# Designing a minibinder against the ferric uptake regulator

The target is a gammaproteobacterial ferric uptake regulation protein: MATAARLCQERGVQLTPIRQQILALIWSDHKAVKAYDLLDRIKPLQSSAKPATVYRALDFLIEQGLIHRIESLNAFIGCTCPAHQHELLLLICKQCNEVEERSAPDVMRSLTAEIKHANFIAQNKAIEIHGVCNKCVQQNEKP

The starting binder has 82 residues: SSKKKYKFSKKTKDMIVDLLNEYKEELEDLGFSQSEIDDAINLYWDRVEEYSQRVANGEEKFDEKKLKKELKDVFEKYVEKR

This is the structural model for those sequences.
């Protein structure tokens, strides 16, 4: 939150109360927050907020690199490194819905080379990998 | 105030969001303004809430196909008004 406020101030953009509230909801536990559930959770905090207002706030937070949209889940997660928001490896646990963000610079460099070889212009290089996290693997192995 | 709400399954919640995302894209492709798309988003979620209340109040039984049809109707009527 303090880092997000500082970043917005440096860019001359406004982190309005509704934007702050939505960011806080998404950041709270390193799990993907689905859009449907986010709309439900914002109502008691900002009862006058219309759904379109929430979607506009999400667009702003994505544009500022403060959150990521996880396309495969229609869900959102807080960004741990705003400087790298367009080139990310996202490891998504199918069991607990925790998401690990990784920069993976060697992987991204190789992907960029392949994309250029194909004469393709990538708009977004977020890679979503679905699997089972180490914590859930350990729980599955318990008697 | 204790408003009754039907709790949709995870699958149904995902369908609702996926369908809205599809409609937002179609409205953008058709040249609708951001203000018009915002209006459509609000109408869409109003219908979701209305359906949830009708099922929770016992006025009808949950039917995912019917819900999907009602939500498509919101989009189609919105496009037709333009």
């Amino acid at each position: 939150m303090a880092t997000a406020a500082r970043l917005c101030q440096e860019r001359g953009v406004q982190l309005t109360p509704i934007r702050q509230q939505i960011l806080a909801l998404i950041w709270s536990d390193h799990k993907a927050v689905k859009a449907y559930d986010l709309l439900d959770r914002i109502k008691p905090l900002q009862s006058s907020a219309k759904p379109a207002t929430v979607y506009r706030a999400l667009d702003f937070l994505i544009e500022q690199g403060l959150i990521h949209r996880i396309e495969s889940l229609n869900a959102f997660i807080g960004c741990t490194c705003p400087a790298h928001q367009h080139e990310l490896l996202l490891l998504i646990c199918k069991q607990c819905n925790e998401v690990e963000e990784r920069s993976a610079p060697d992987v991204m460099r190789s992907l960029t080379a392949e994309i250029k070889h194909a004469n393709f212009i990538a708009q977004n290089k977020a890679i979503e990998i679905h699997g089972v996290c180490n914590k859930c693997v350990q729980q599955n192995e318990k008697p | 105030s204790s408003k009754k709400k039907y709790k949709f399954s995870k699958k149904t919640k995902d369908m609702i969001v996926d369908l809205l995302n599809e409609y937002k894209e179609e409205l953008e492709d058709l040249g609708f303004s951001q203000s018009e798309i915002d209006d459509a988003i609000n109408l869409y979620w109003d219908r979701v809430e209305e359906y949830s209340q009708r099922v929770a109040n016992g006025e009808e039984k949950f039917d995912e196909k019917k819900l999907k049809k009602e939500l498509k109707d919101v989009f189609e009527k919105y496009v037709e008004k333009r």

On the target, the site combines a nonpolar patch (Tyr36, Leu39, Pro51, Ala52, Tyr55) with polar and charged residues, including Lys34, Asp37, Asp40, Arg56 and Asn74. The binder meets it mainly through helices 1 and 2. Below, residues are the binder's unless marked as the target's. All complexes are modeled, and their binding outcomes are predictions, not measurements.

## 1. L20F+W45F

Built from the starting design, the L20F+W45F variant is predicted to be the weaker binder. Phe20 in helix 1 still lies against target Tyr55, and Phe45 in helix 2 keeps the tryptophan's partners, target Tyr36, Leu39, Pro51 and Tyr55. Val17 loses target Ala35, but neither change can be singled out.

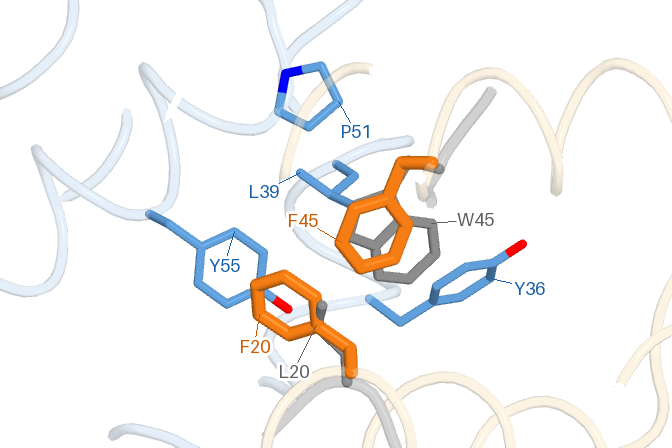
L20F+W45F with target Tyr36, Leu39, Pro51 and Tyr55; old side chains are gray, new ones orange and target residues blue. The close-ups each come from a single predicted structure, whose polar contacts are dashed; only those that persist from model to model count as bonds in the text.

## 2. V48M

With V48M, the predicted binding is about as tight as the working design's. In helix 2, Val48 only grazes target Tyr36, whereas the longer methionine rests against it. Lys24 also gains a salt bridge to target Asp59, yet these additions bring no clear benefit, and valine stays.

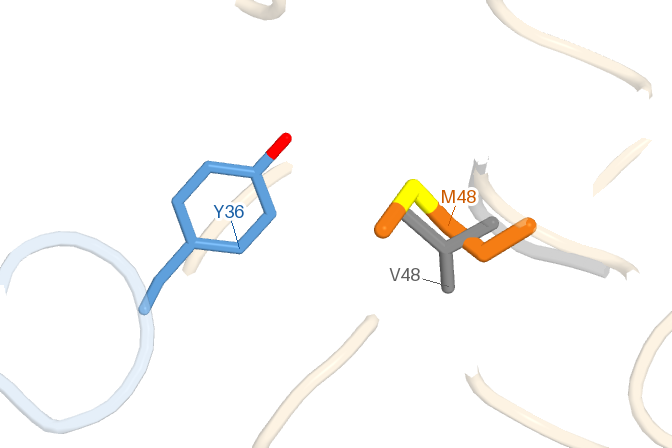
V48M beside target Tyr36.

## 3. L20V+D38W

Carrying L20V+D38W, the modeled complex appears far less stable. No reliable pose emerges. Valine shortens the side chain facing target Tyr55, while tryptophan replaces a helix 2 aspartate that touches target Ala52 and pairs with target Arg56. Either could be responsible.

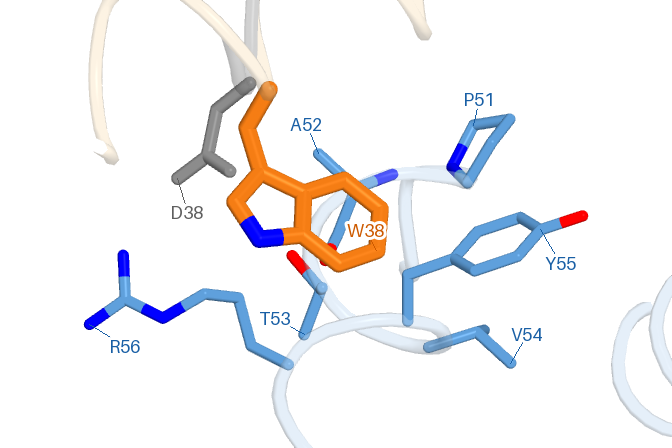
D38W overlaid on the earlier pose, with target residues Pro51 through Arg56.

## 4. D14K+Q34A

In this model, D14K+Q34A leaves the binder much worse at binding, with its placement uncertain. Asp14 in helix 1 forms a salt bridge with target Lys34, so lysine could turn attraction into repulsion. Alanine also removes the helix 2 glutamine that leans on target Arg56.

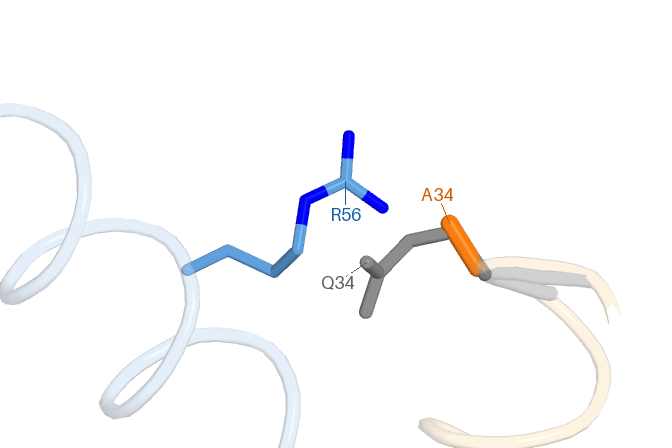
Q34A overlaid on the earlier pose, beside target Arg56.

## 5. D38I

The predicted effect of D38I on binding is strongly negative. The model cannot place this variant with confidence. Isoleucine offers nonpolar surface but cannot form a salt bridge, suggesting that the aspartate's pairing with target Arg56 helps anchor helix 2.

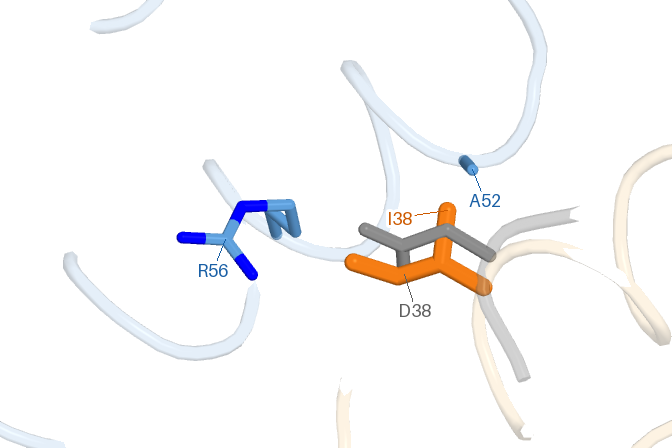
D38I with target Ala52 and Arg56.

## 6. L20Y

Given L20Y, the variant is expected to fall far short of the working design. Tyr20 still meets target Tyr55, but Ile41 loses that ring, and Val17 loses target Ala35 and Tyr36. New contacts, Lys24 with target Asp59 and Val48 with target Tyr36, do not compensate. The bulkier side chain probably disturbs its neighbors' fit.

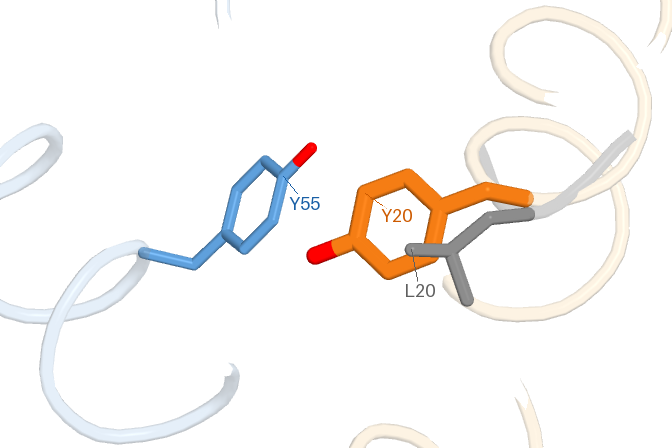
L20Y beside target Tyr55.

## 7. K5Y+N42L

The K5Y+N42L variant is predicted to be a much weaker binder, and it has no dependable pose. Lys5, in a loop, pairs with target Asp40. Asn42, in helix 2, touches target Lys50 and hydrogen-bonds to the backbone of target Ala52. Tyrosine lacks the charge and leucine the amide, so two polar links are given up together.

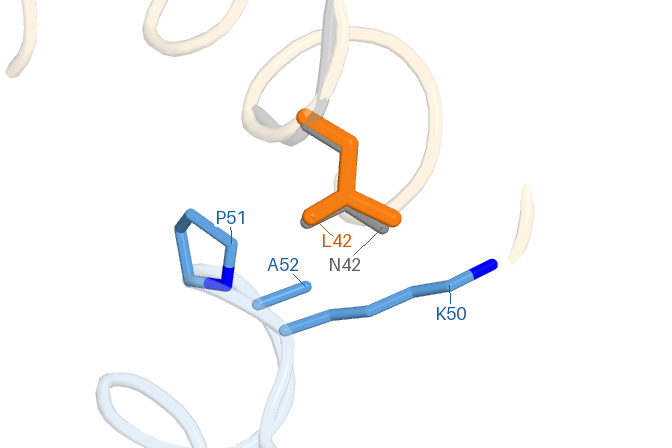
N42L overlaid on the earlier pose, with target Lys50, Pro51 and Ala52.

## 8. K13R+W45F

With K13R+W45F, the model predicts a tighter binder. Arg13 in helix 1 preserves the lysine's packing against target Tyr36 and its salt bridge to target Asp37. Phe45 retains the tryptophan's partners, while Phe8 loosens from target Tyr36. These contacts do not explain the gain, and neither change is tested alone. The pair is carried forward as the working design.

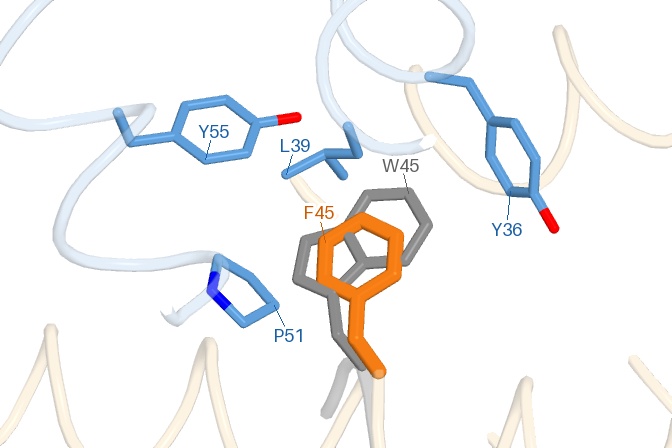
W45F among target Tyr36, Leu39, Pro51 and Tyr55.

## 9. F45V

Carrying F45V, the computed complex appears far less stable than the working design's, and no convincing pose is found. Phenylalanine spans target Tyr36, Leu39, Pro51 and Tyr55. Valine is also hydrophobic, but probably too short to cover this patch.

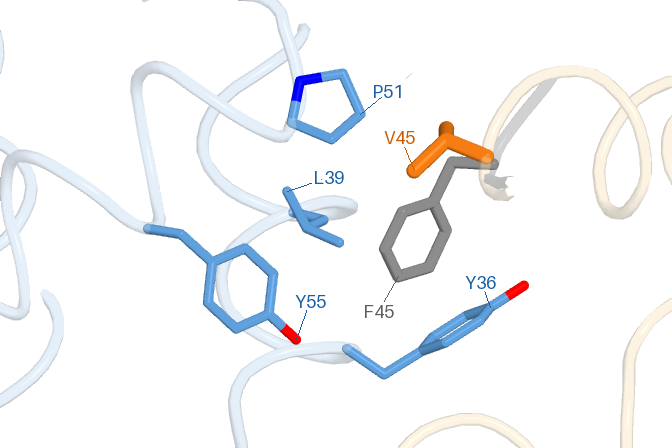
F45V overlaid on the earlier pose, with target Tyr36, Leu39, Pro51 and Tyr55.

## 10. R13Y+I16W

In this model, R13Y+I16W makes the binder worse at binding. Tyr13 gives up target Tyr36 and Asp37 for target Lys34 and Asn74, hydrogen-bonding to the latter's backbone. Trp16 touches target Tyr36, as isoleucine does. Lys10 and Asp14 gain hydrogen bonds, but Asp14 loses its salt bridge and Val17 its packing, suggesting that helix 1 sits less favorably.

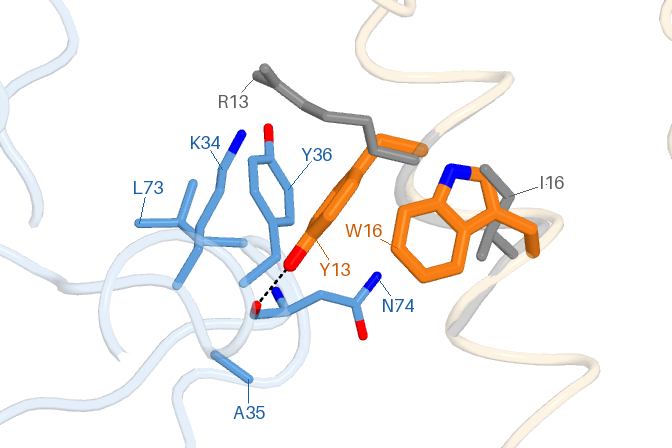
R13Y+I16W, with the old binder overlaid on the new pose, near target Lys34, Tyr36 and Asn74.

## 11. K24R+V48W

The computed effect of K24R+V48W on binding is negative. In helix 1, Lys24 only brushes target Tyr55; arginine settles against it and pairs with target Asp59, but approaches the like charge of target Arg56. Trp48 loses valine's contact with target Tyr36, as do Ile16 and Phe45. That weakened packing may outweigh the new salt bridge.

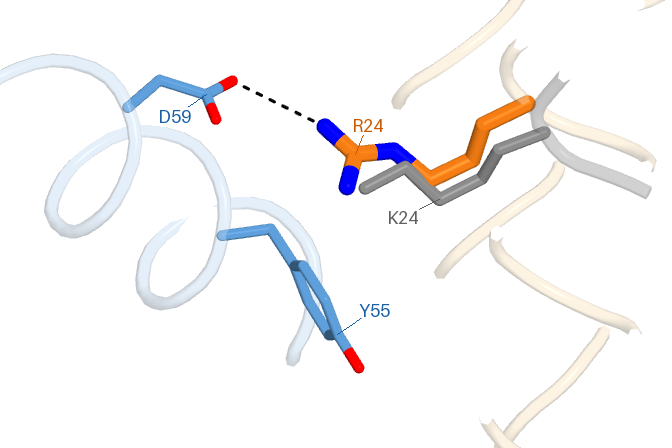
K24R with target Tyr55 and Asp59.

## 12. R13Y

Given R13Y alone, the variant is expected to fall far below the working design. Tyrosine still touches target Tyr36 but cannot form the salt bridge to target Asp37. Ile16, Val17 and Phe45 all lose target Tyr36, so arginine may help seat its neighbors. The smaller drop in variant 10 suggests that I16W partly offsets this change.

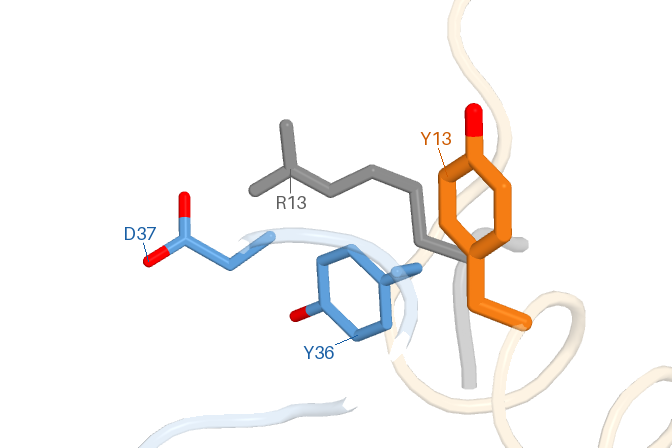
R13Y with target Tyr36 and Asp37.

## 13. K24P

Built from the working design, the K24P variant is the weaker binder in the prediction. Proline has no lasting target contact, and Ile41 loses target Tyr55. Since the lysine makes little contact itself, the cost may come from proline distorting helix 1.

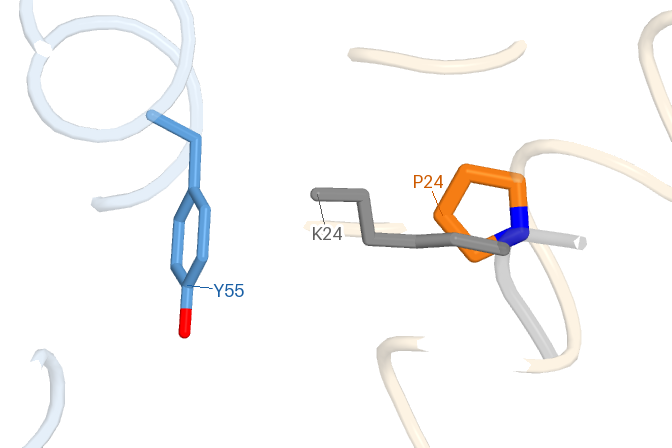
K24P near target Tyr55.

## 14. N42A

With N42A, the predicted binding is much looser, and the pose is uncertain. Alanine cannot make the asparagine's side-chain hydrogen bond to the backbone of target Ala52, and offers less surface to target Lys50. Leucine in variant 7 also lacks an amide, consistent with that bond mattering.

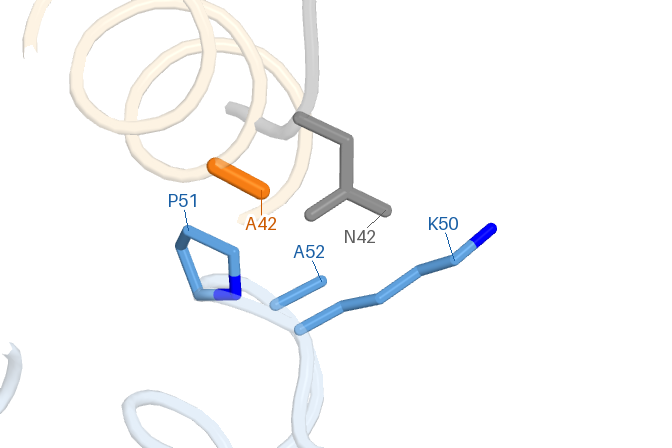
N42A with target Lys50, Pro51 and Ala52.

## 15. K24L+D38K

Carrying K24L+D38K, the modeled complex appears far less stable, with no trustworthy placement. Leucine removes a charge near target Tyr55, and Lys38 would set a positive charge against target Arg56. Although two changes are present, the result fits the other variants that lose Asp38.

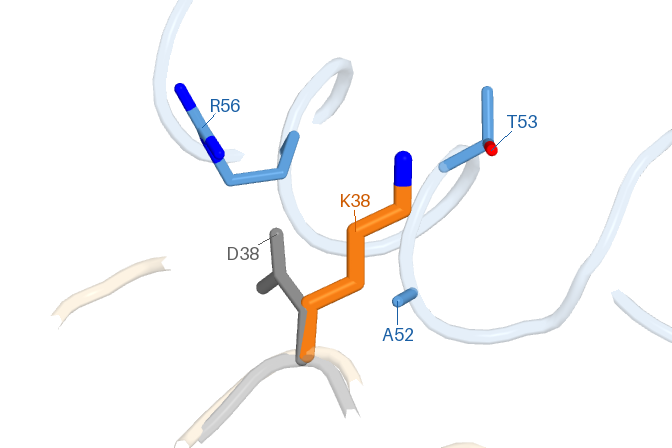
D38K overlaid on the earlier pose, with target Ala52, Thr53 and Arg56.

## 16. F8Y

In this model, F8Y leaves the binder about as good at binding as before. Either ring at this loop position only skims target Tyr36, and the added hydroxyl finds no target partner. Phenylalanine stays.

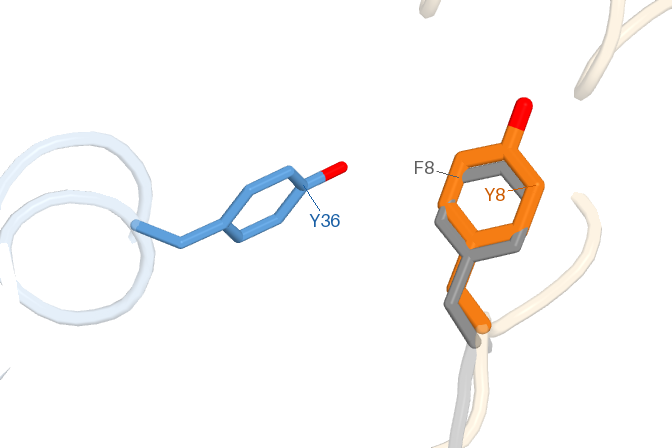
F8Y near target Tyr36.

## 17. V17D

The predicted effect of V17D on binding is positive. Valine in helix 1 simply rests against target Tyr36. Aspartate keeps that contact, adds target Lys34 and hydrogen-bonds to the backbone of target Tyr36, while its own backbone bonds to target Asn74. The salt bridge to target Lys34 passes from Asp14 to Asp18, Asn21 switches its hydrogen bond from target Asn74 to target Arg69, and Phe8 regains target Tyr36. The gain plausibly comes from satisfying polar backbone that valine cannot. V17D is carried forward.

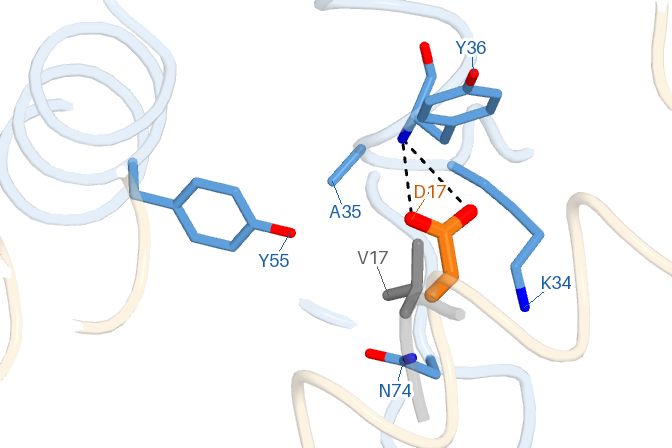
V17D with target Lys34, Ala35, Tyr36, Tyr55 and Asn74.

## The resulting design

The best design combines K13R+V17D+W45F and is predicted to bind far better than the start, with a confidently modeled interface: SSKKKYKFSKKTRDMIDDLLNEYKEELEDLGFSQSEIDDAINLYFDRVEEYSQRVANGEEKFDEKKLKKELKDVFEKYVEKR

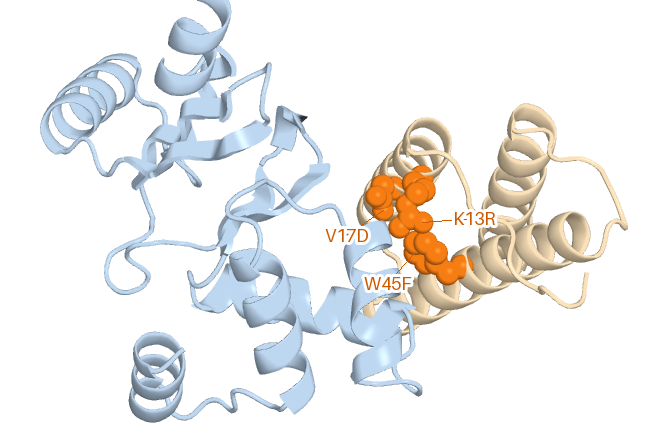
The final complex, with the target pale blue, the binder pale orange and the changed side chains as orange spheres.

## What the target wants

The predictions favor a nonpolar center held in place by specific polar links. Position 45 suits an aromatic ring spanning target Tyr36, Leu39, Pro51 and Tyr55, supported by Ile41 and Val48. Leucine is preferred at position 20, against target Tyr55.

On helix 2, the models favor Asp38 opposite target Arg56 and Asn42 bonded to the backbone of target Ala52. On helix 1, they favor a positive residue at 13, where the final arginine reaches target Asp37 and Asp40, and aspartate at 17 for the backbone of target Tyr36. Asp18 and Asn21 extend this network to target Lys34, Asn74 and Arg69.

The predictions argue against removing the charge at 13 or 38, losing the amide at 42, shrinking 45 to valine, or placing tyrosine at 20 or proline at 24. Methionine at 48 and tyrosine at 8 appear tolerated, but bring no clear predicted gain.